# Minibinder design against a Vibrio type VI secretion lipoprotein

The target was a type VI secretion system-associated lipoprotein from Vibrio.

Target sequence: MKKLLPLFLLILLSGCSSQPDPTLIDLKLAASSNLNPDQVGRPSPMVVKLIELNAATTFENAGFFQLYNSASSTLGPDLVAEEEVIMRPGETKDLKLRINDGSKYIGVIGAYQQLDDSQWKFLHTVEIEDRQSVELAITKSSILRVKYVKSQKNKPTTPSTDNE

Starting binder sequence: MVKEFETLEELLKYIEKMDKEELDKYEIYPIFSRNEDGDYDYPEKGYLLAEKGEEEVALRYARYRRKQ

Predicted starting complex, target first:
């Protein structure tokens, strides 16, 4: 009797398939043709580092070399995963990311040669168990978000011309 | 200021000479088109470069430009 009850419960648990939806990001990176200029102004390839985080504060306060060279020791338990891509001048990359459980943010840093006047750090708050799009314009000096308004099934009200 | 571009590449070319401090004054928005049913489609008709503080104007422009 006791042996059959534990086995029956295990079978019921294995048949329970109500899994949460995955967290998915369609990440588009669009580099300018003058990306990452050297000291004579020549465009150069740039390493872009993608960092999955469960908390944002340490990432937001950290400096470039702490995050680029020492992410694990700097972020400690905040760090979930990291990945690198190389962007070439004028290149567009479309990345489909499956975000690990527990990740609440995606940090993006660019290894600009001229760091002093660059906006090299970007943070995205993840929509958990949902699919979302992030498009980043990567200029010679800055990582910029293209601000998407989510597509909706509801039709917007058409402006009236009698509204005088 | 709100300025329209057909592609992100053209927008990036326009801001090519702006430094970080100048770029910080702006935001980038996509332009949606409408289909025959009046729904917004995902193939955008371009991009907007808009000054911060003009968000409502930029978003209205992006959604309704073709119909008026």
């Amino acid at each position: 009797m006791k042996k059959l009850l534990p086995l029956f419960l295990l079978i019921l648990l294995s048949g329970c398939s109500s899994q949460p939806d995955p967290t998915l990001i369609d990440l588009k990176l669009a580099a300018s043709s003058n990306l990452n200029p050297d000291q004579v102004g020549r465009p150069s390839p740039m390493v872009v580092k993608l960092i999955e985080l469960n908390a944002a504060t340490t990432f937001e306060n950290a400096g470039f070399f702490q995050l680029y060279n020492s992410a694990s020791s700097t972020l400690g338990p905040d760090l979930v995963a990291e990945e690198e891509v190389i962007m070439r001048p004028g290149e567009t990359k479309d990345l489909k990311l499956r975000i690990n459980d527990g990740s609440k943010y995606i940090g993006v840093i660019g290894a600009y040669q001229q760091l002093d006047d660059s906006q090299w750090k970007f943070l995205h708050t993840v929509e958990i168990e949902d699919r979302q799009s992030v498009e980043l314009a990567i200029t010679k000096s800055s990582i910029l978000r293209v601000k998407y308004v989510k597509s909706q099934k509801n039709k917007p009200t058409t402006p009236s011309t009698d509204n005088e | 200021m709100v300025k329209e571009f057909e592609t992100l590449e053209e927008l990036l070319k326009y801001i090519e000479k702006m430094d970080k401090e100048e770029l910080d004054k702006y935001e980038i928005y996509p332009i949606f088109s409408r289909n025959e049913d009046g729904d917004y489609d995902y193939p955008e008709k371009g991009y907007l470069l808009a000054e911060k503080g003009e968000e409502e104007v930029a978003l209205r422009y992006a959604r309704y430009r073709r119909k008026q």

All structures and binding changes described here were predicted by computation, and none was observed experimentally.

1. Together, the binder substitutions K20L and F32G were predicted to improve binding. In helix 2, L20 kept the lysine's packing on target D117 and S118 and added Q119 and S141, while G32 gave up a slight loop contact with target V149. The binder shifted, and its E55 formed a salt bridge with target K147. Leucine may have fitted more snugly, but neither substitution was tested alone. Both were carried forward.

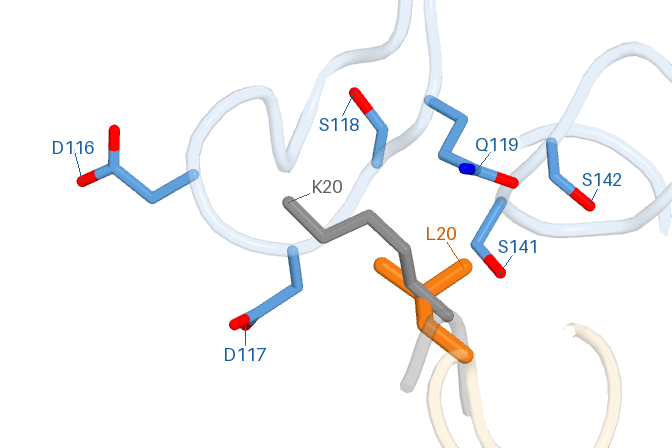
K20L near target D117, S118, Q119 and S141, with the old side chain gray, the new one orange and target residues blue. Dashes in these pictures mark polar contacts in a single prediction; the text goes by what most predictions agree on, which may be fewer bonds.

2. L8Y, in helix 1, underperformed the best design so far by a wide margin in silico. Leucine had packed on target A137, whereas with tyrosine the binder could not be placed reliably. The larger ring and its hydroxyl probably did not fit this close hydrophobic contact.

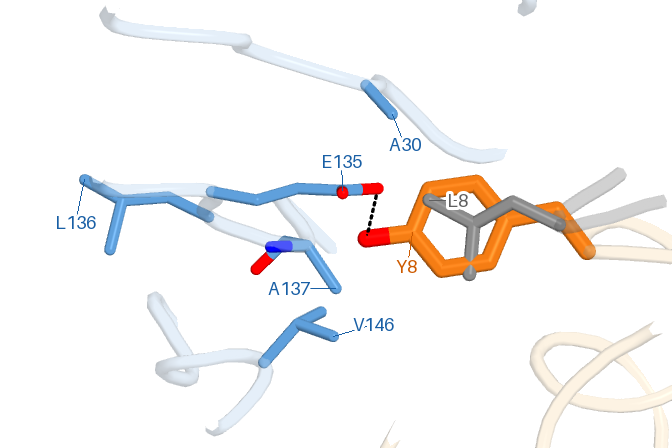
L8Y beside target A30, E135, A137 and V146.

3. With L23V, in helix 2, predicted binding was essentially unchanged. Leucine had only brushed target T139, S142 and L144, and valine still brushed the last two, so shortening this side chain apparently sacrificed little. L23 was retained.

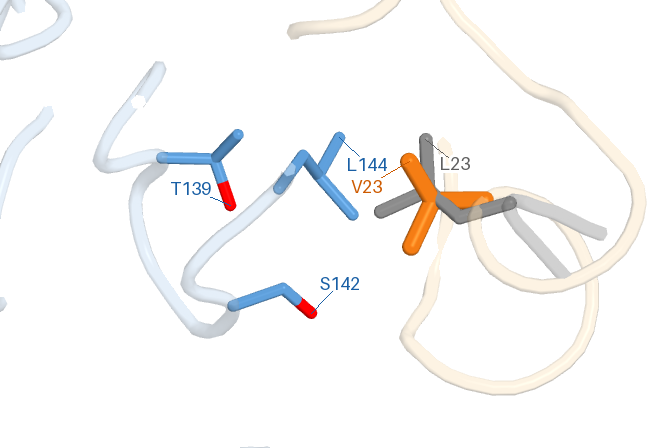
L23V with target T139, S142 and L144.

4. Combining Y47K and Y64W brought a large predicted loss. In strand 3, Y47 had hydrogen-bonded to target E135 and packed on E135 and V146, while Y64 in helix 3 had no lasting target contact. No dependable complex emerged. Lysine might complement glutamate's charge but lacks the flat packing surface of a ring; the tryptophan could also have contributed.

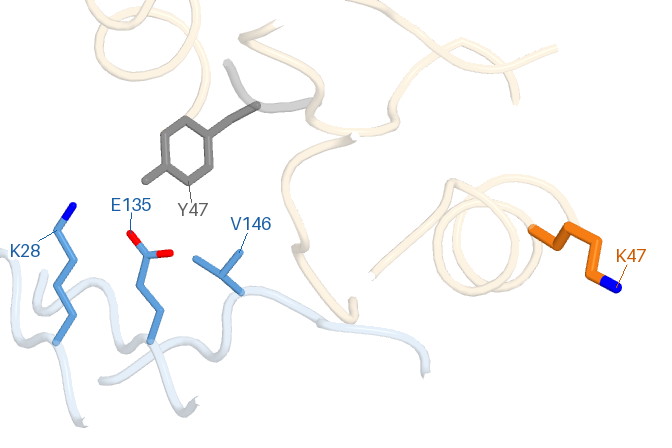
Y47K, laid onto the earlier pose, near target K28, E135 and V146.

5. The loop substitution R34K made no appreciable difference in silico. Arginine had grazed target S151, and lysine kept the positive charge without any persistent contact. So faint an interaction seemed dispensable, and the design was set aside.

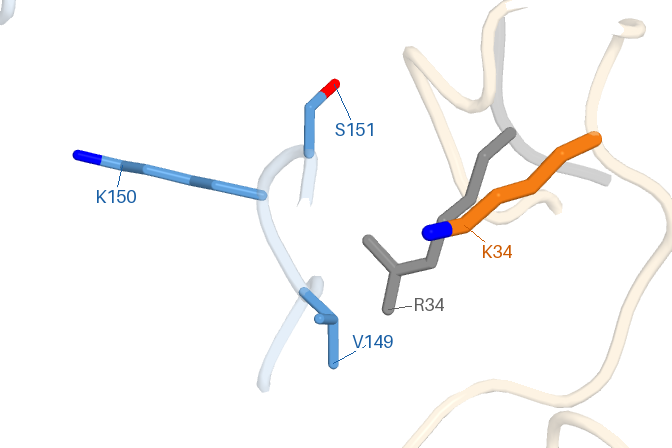
R34K near target V149, K150 and S151.

6. D41S, also in the loop, gave neither a predicted gain nor a loss. Both side chains lay at the fringe of target Y148, suggesting that the charge mattered little. Neighboring binder Y40 gained packing on Y148 without evident benefit, and D41 stayed.

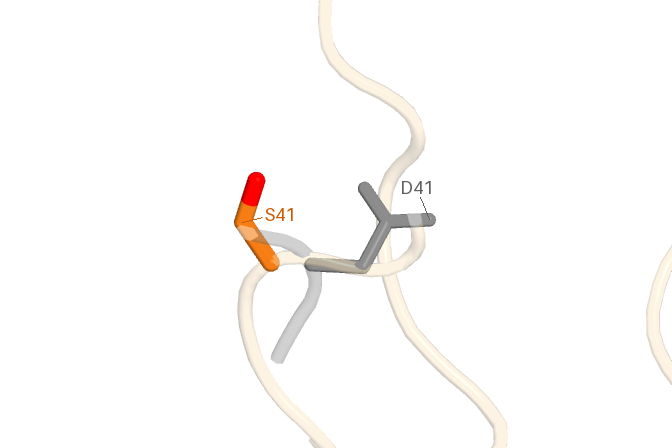
D41S, with no target residue close enough to draw.

7. Y47F was predicted to impair binding. Phenylalanine still packed on target V146 but lost both the hydrogen bond and the packing with E135. The salt bridge from binder E55 to target K147 also disappeared, and new packing by binder P30 and Y40 did not compensate. Because only a hydroxyl was removed, this design pointed to the value of tyrosine's bond to the target carboxylate.

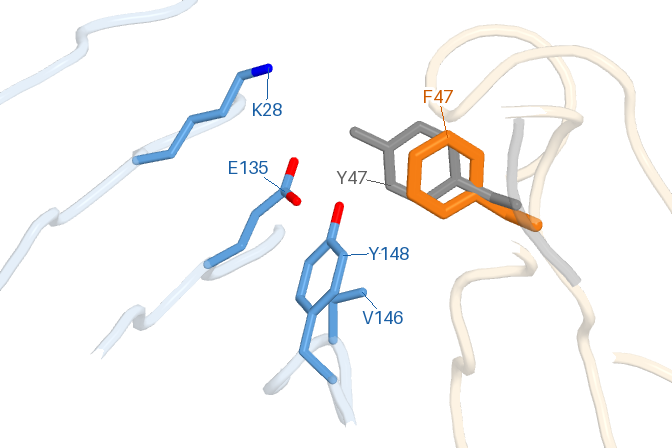
Y47F among target K28, E135, V146 and Y148.

8. E9Q, in helix 1, outperformed the best design so far in silico. Glutamate had made no stable contact, but glutamine hydrogen-bonded to target T92 and the backbone of A31. Its neutral amide can donate hydrogen bonds as well as accept them, which probably suited this site. Elsewhere, binder R34 bonded to target S151 and Y40 packed on target Y148, while binder E27 lost its packing and salt bridge with target K147. Q9 was carried forward alongside L20 and G32.

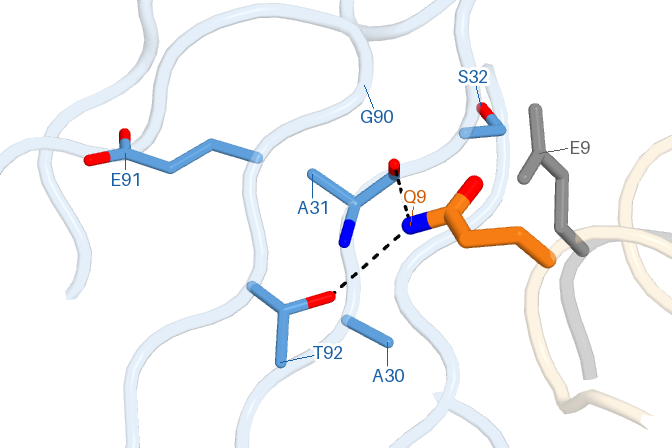
E9Q near target A31, E91 and T92.

9. The pair L12R and E55R was predicted to impair binding severely. L12 in helix 1 had packed on target A30, S32, A137 and T139, and E55 in helix 3 had paired with target K147. The variant had no reliable binding arrangement. Burying a charge among small, uncharged residues and facing a lysine with arginine were both plausible causes.

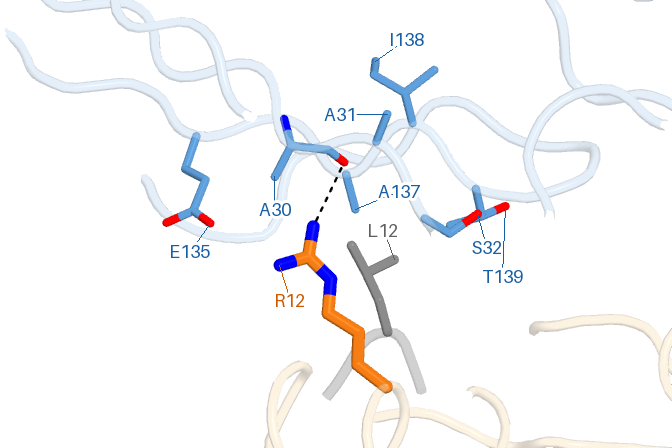
L12R against target A30, S32, A137 and T139.

10. A large predicted loss followed L8W with Y47E. In the best design so far, L8 packed on target A30, E135, A137 and V146, and Y47 shared the contacts with E135 and V146. The variant's placement was uncertain. Tryptophan may have crowded the site, as suspected for tyrosine at position 8, while glutamate at 47 could have repelled target E135.

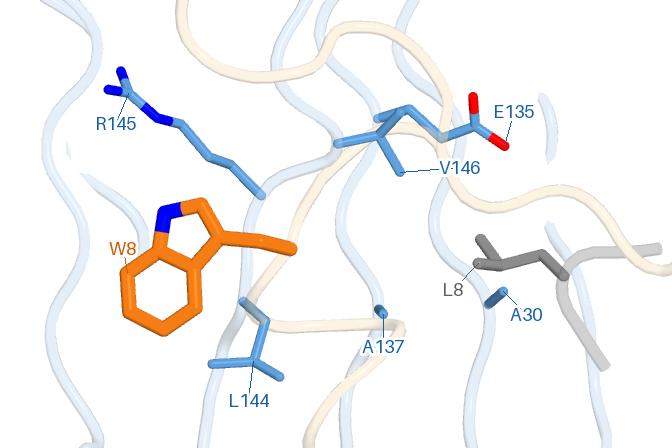
L8W, laid onto the earlier pose, near target A30, E135, A137 and V146.

11. I28W with P43V underperformed badly in silico. In strand 2, tryptophan preserved isoleucine's packing on target L144 and V146 but not its backbone hydrogen bond with K147. In the loop, valine lost proline's packing on target Y148. The binder moved, taking its L8 off target E135, A137 and V146. The bulky ring may have pried the strands apart, though P43V's share was unknown.

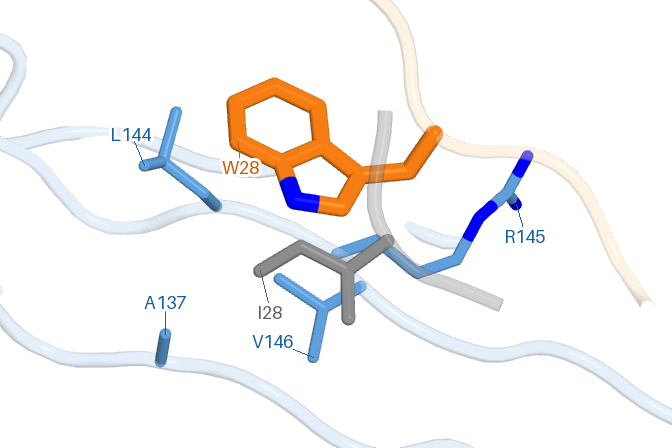
I28W beside target A137, L144, R145 and V146.

12. R66L, in helix 3, left predicted binding about level. Neither residue steadily touched the target. Binder E27 regained its salt bridge with target K147, while the bonds from binder Q9 to target T92 and from binder R34 to target S151 vanished, suggesting that these polar contacts could be traded. R66 was kept.

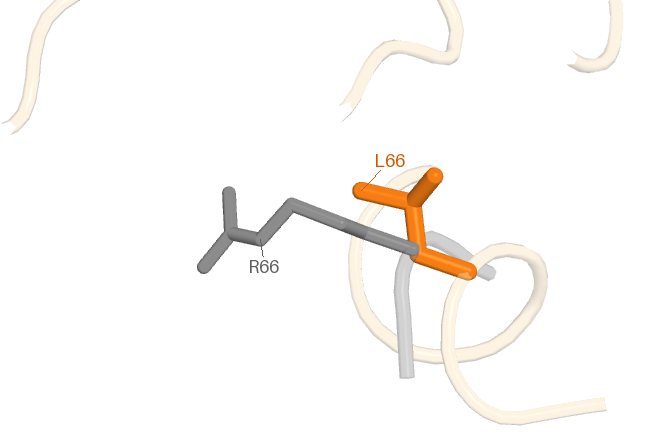
R66L, with no target residue within drawing range.

13. Y29Q and Y42D together produced a large predicted loss. In strand 2, Y29 had packed on target K147 and V149, whereas glutamine only skimmed V146. Aspartate at loop position 42 lost tyrosine's light contact with target Y148. The binder shifted, and its L8 again left target E135, A137 and V146. Removing both rings may have loosened this side of the binder.

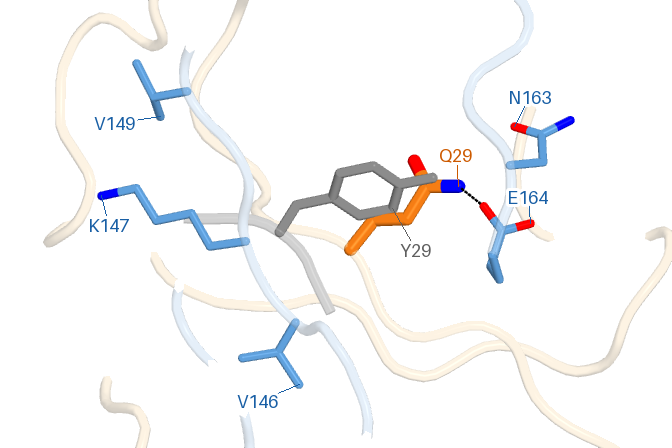
Y29Q near target V146, K147 and V149.

14. L12R paired with E16M, both in helix 1, also underperformed heavily in silico, and no convincing complex was modelled. L12 had packed against target A30, S32, A137 and T139, and E16 had made a backbone hydrogen bond to target N34. Arginine at 12 was common to this design and design 9, making it the likelier culprit, although it was never tested alone.

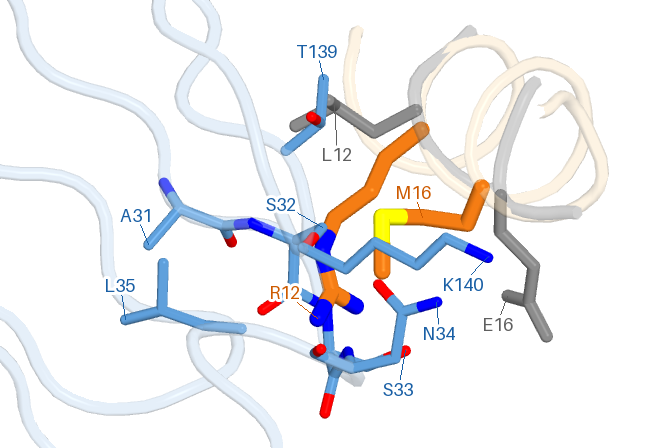
L12R and E16M, laid onto the earlier pose, near target S32, N34, T139 and K140.

15. The loop substitutions D39Y and D41E were neutral in silico. Replacing D39 removed a negative charge close to target D130, but tyrosine found no lasting partner. E41 just reached target Y148, where D41 had lacked a steady contact. Any repulsion relieved was probably weak, and neither substitution was kept.

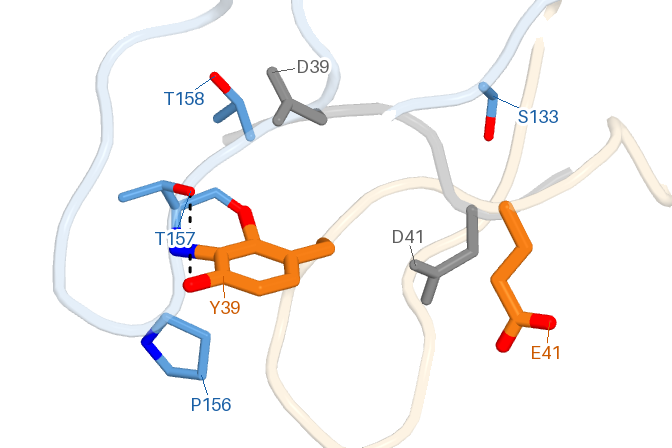
D39Y and D41E, with the old binder laid onto the new pose, near target S133, P156, T157 and T158.

16. Q9E with R34V gave a predicted loss. Restoring glutamate erased the hydrogen bonds to target A31 and T92, and valine could not make arginine's bond to target S151. Binder L12 also lost its packing on target A30, and new contacts with target K140 and K147 did not make up the difference. This agreed with design 8 in favoring glutamine, though R34V may have contributed.

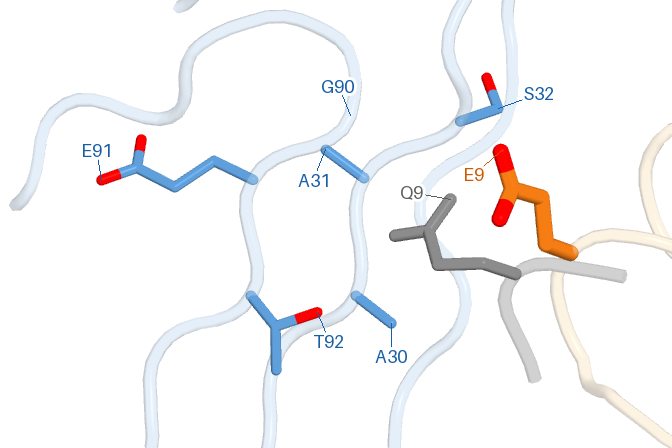
Q9E near target A31, E91 and T92.

17. For Y29Q with P30L, in strand 2, predicted binding held roughly steady. Q29 kept packing on target V149 but not K147, and L30 kept Y148 but not V146. The binder shifted, and L30 made backbone hydrogen bonds with target K147 and V149; unlike proline, leucine has a backbone NH to donate. That pairing may have offset lost contacts at binder L8 and Q9. The design was not kept, but showed that Y29Q could be tolerated in a different context from design 13.

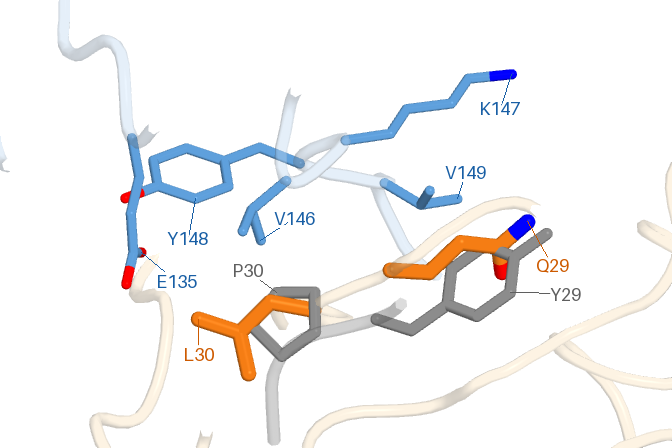
P30L and Y29Q along target V146, K147, Y148 and V149.

18. L12Y with D37W performed on a par with the best design so far in silico. Tyrosine packed on target A31, S32, A137 and T139 and hydrogen-bonded to the backbone of A30, while loop position 37 had no steady contact either way. Binder L8 lost target A30, E135 and A137, perhaps cancelling any benefit. Position 12 thus accommodated a larger uncharged residue, but the design was not adopted.

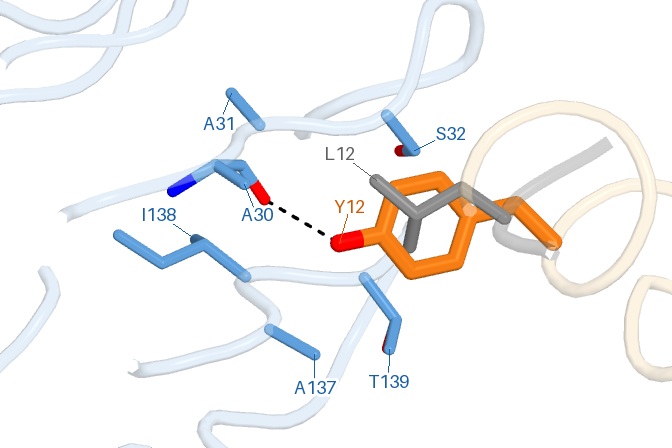
L12Y among target A30, A31, S32, A137 and T139.

19. L12D alone was predicted to impair binding greatly. Aspartate hydrogen-bonded to target S32 and the backbone of K140 but lost leucine's packing on A30 and A137. The binder moved, its L8 left target E135 and V146, and its Q9 lost the bond to target A31. The new bonds apparently could not repay the cost of placing a short, charged side chain on a patch suited to hydrophobic packing.

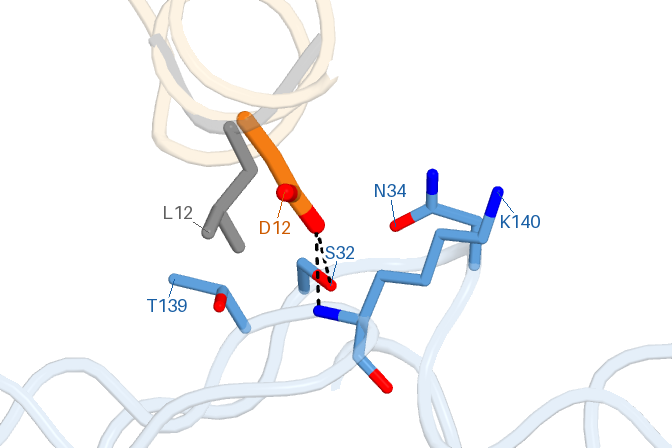
L12D, with the old binder laid onto the new pose, near target S32, N34, T139 and K140.

The best design overall was design 8, carrying E9Q, K20L and F32G. It had a confidently modelled interface and a large predicted gain over the start.

Final binder sequence: MVKEFETLQELLKYIEKMDLEELDKYEIYPIGSRNEDGDYDYPEKGYLLAEKGEEEVALRYARYRRKQ

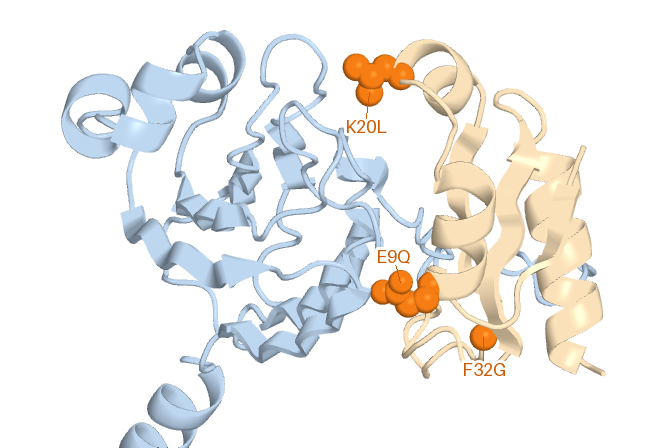
The final complex, with the target pale blue, the binder pale orange and side chains that differ from the start as orange spheres.

For this target, the predictions favored a binder whose first helix covered the patch around target A30 and A137, with leucine at 8 and a sizeable uncharged residue, leucine or tyrosine, at 12. They preferred glutamine to glutamate at 9, beside target A31 and T92, and tyrosine to phenylalanine at 47, where the hydroxyl reached target E135. Leucine at 20, against target D117, S118 and S141, was favored in combination with glycine at 32.

The other side of the modelled interface rested on binder I28 pairing with the backbone of target K147 and packing on L144 and V146, with binder positions 29, 30 and 43 covering target V146 to V149 and binder E55 complementing the charge of K147. Support for these individual residues was weaker because they were changed only in pairs. The predictions argued against large aromatics at 8, charge at 12 and loss of the tyrosine at 47, and more tentatively against extra bulk at 28 or a positive charge at 55. The substitutions tried at peripheral positions 23, 37, 39, 41 and 66 offered no predicted advantage.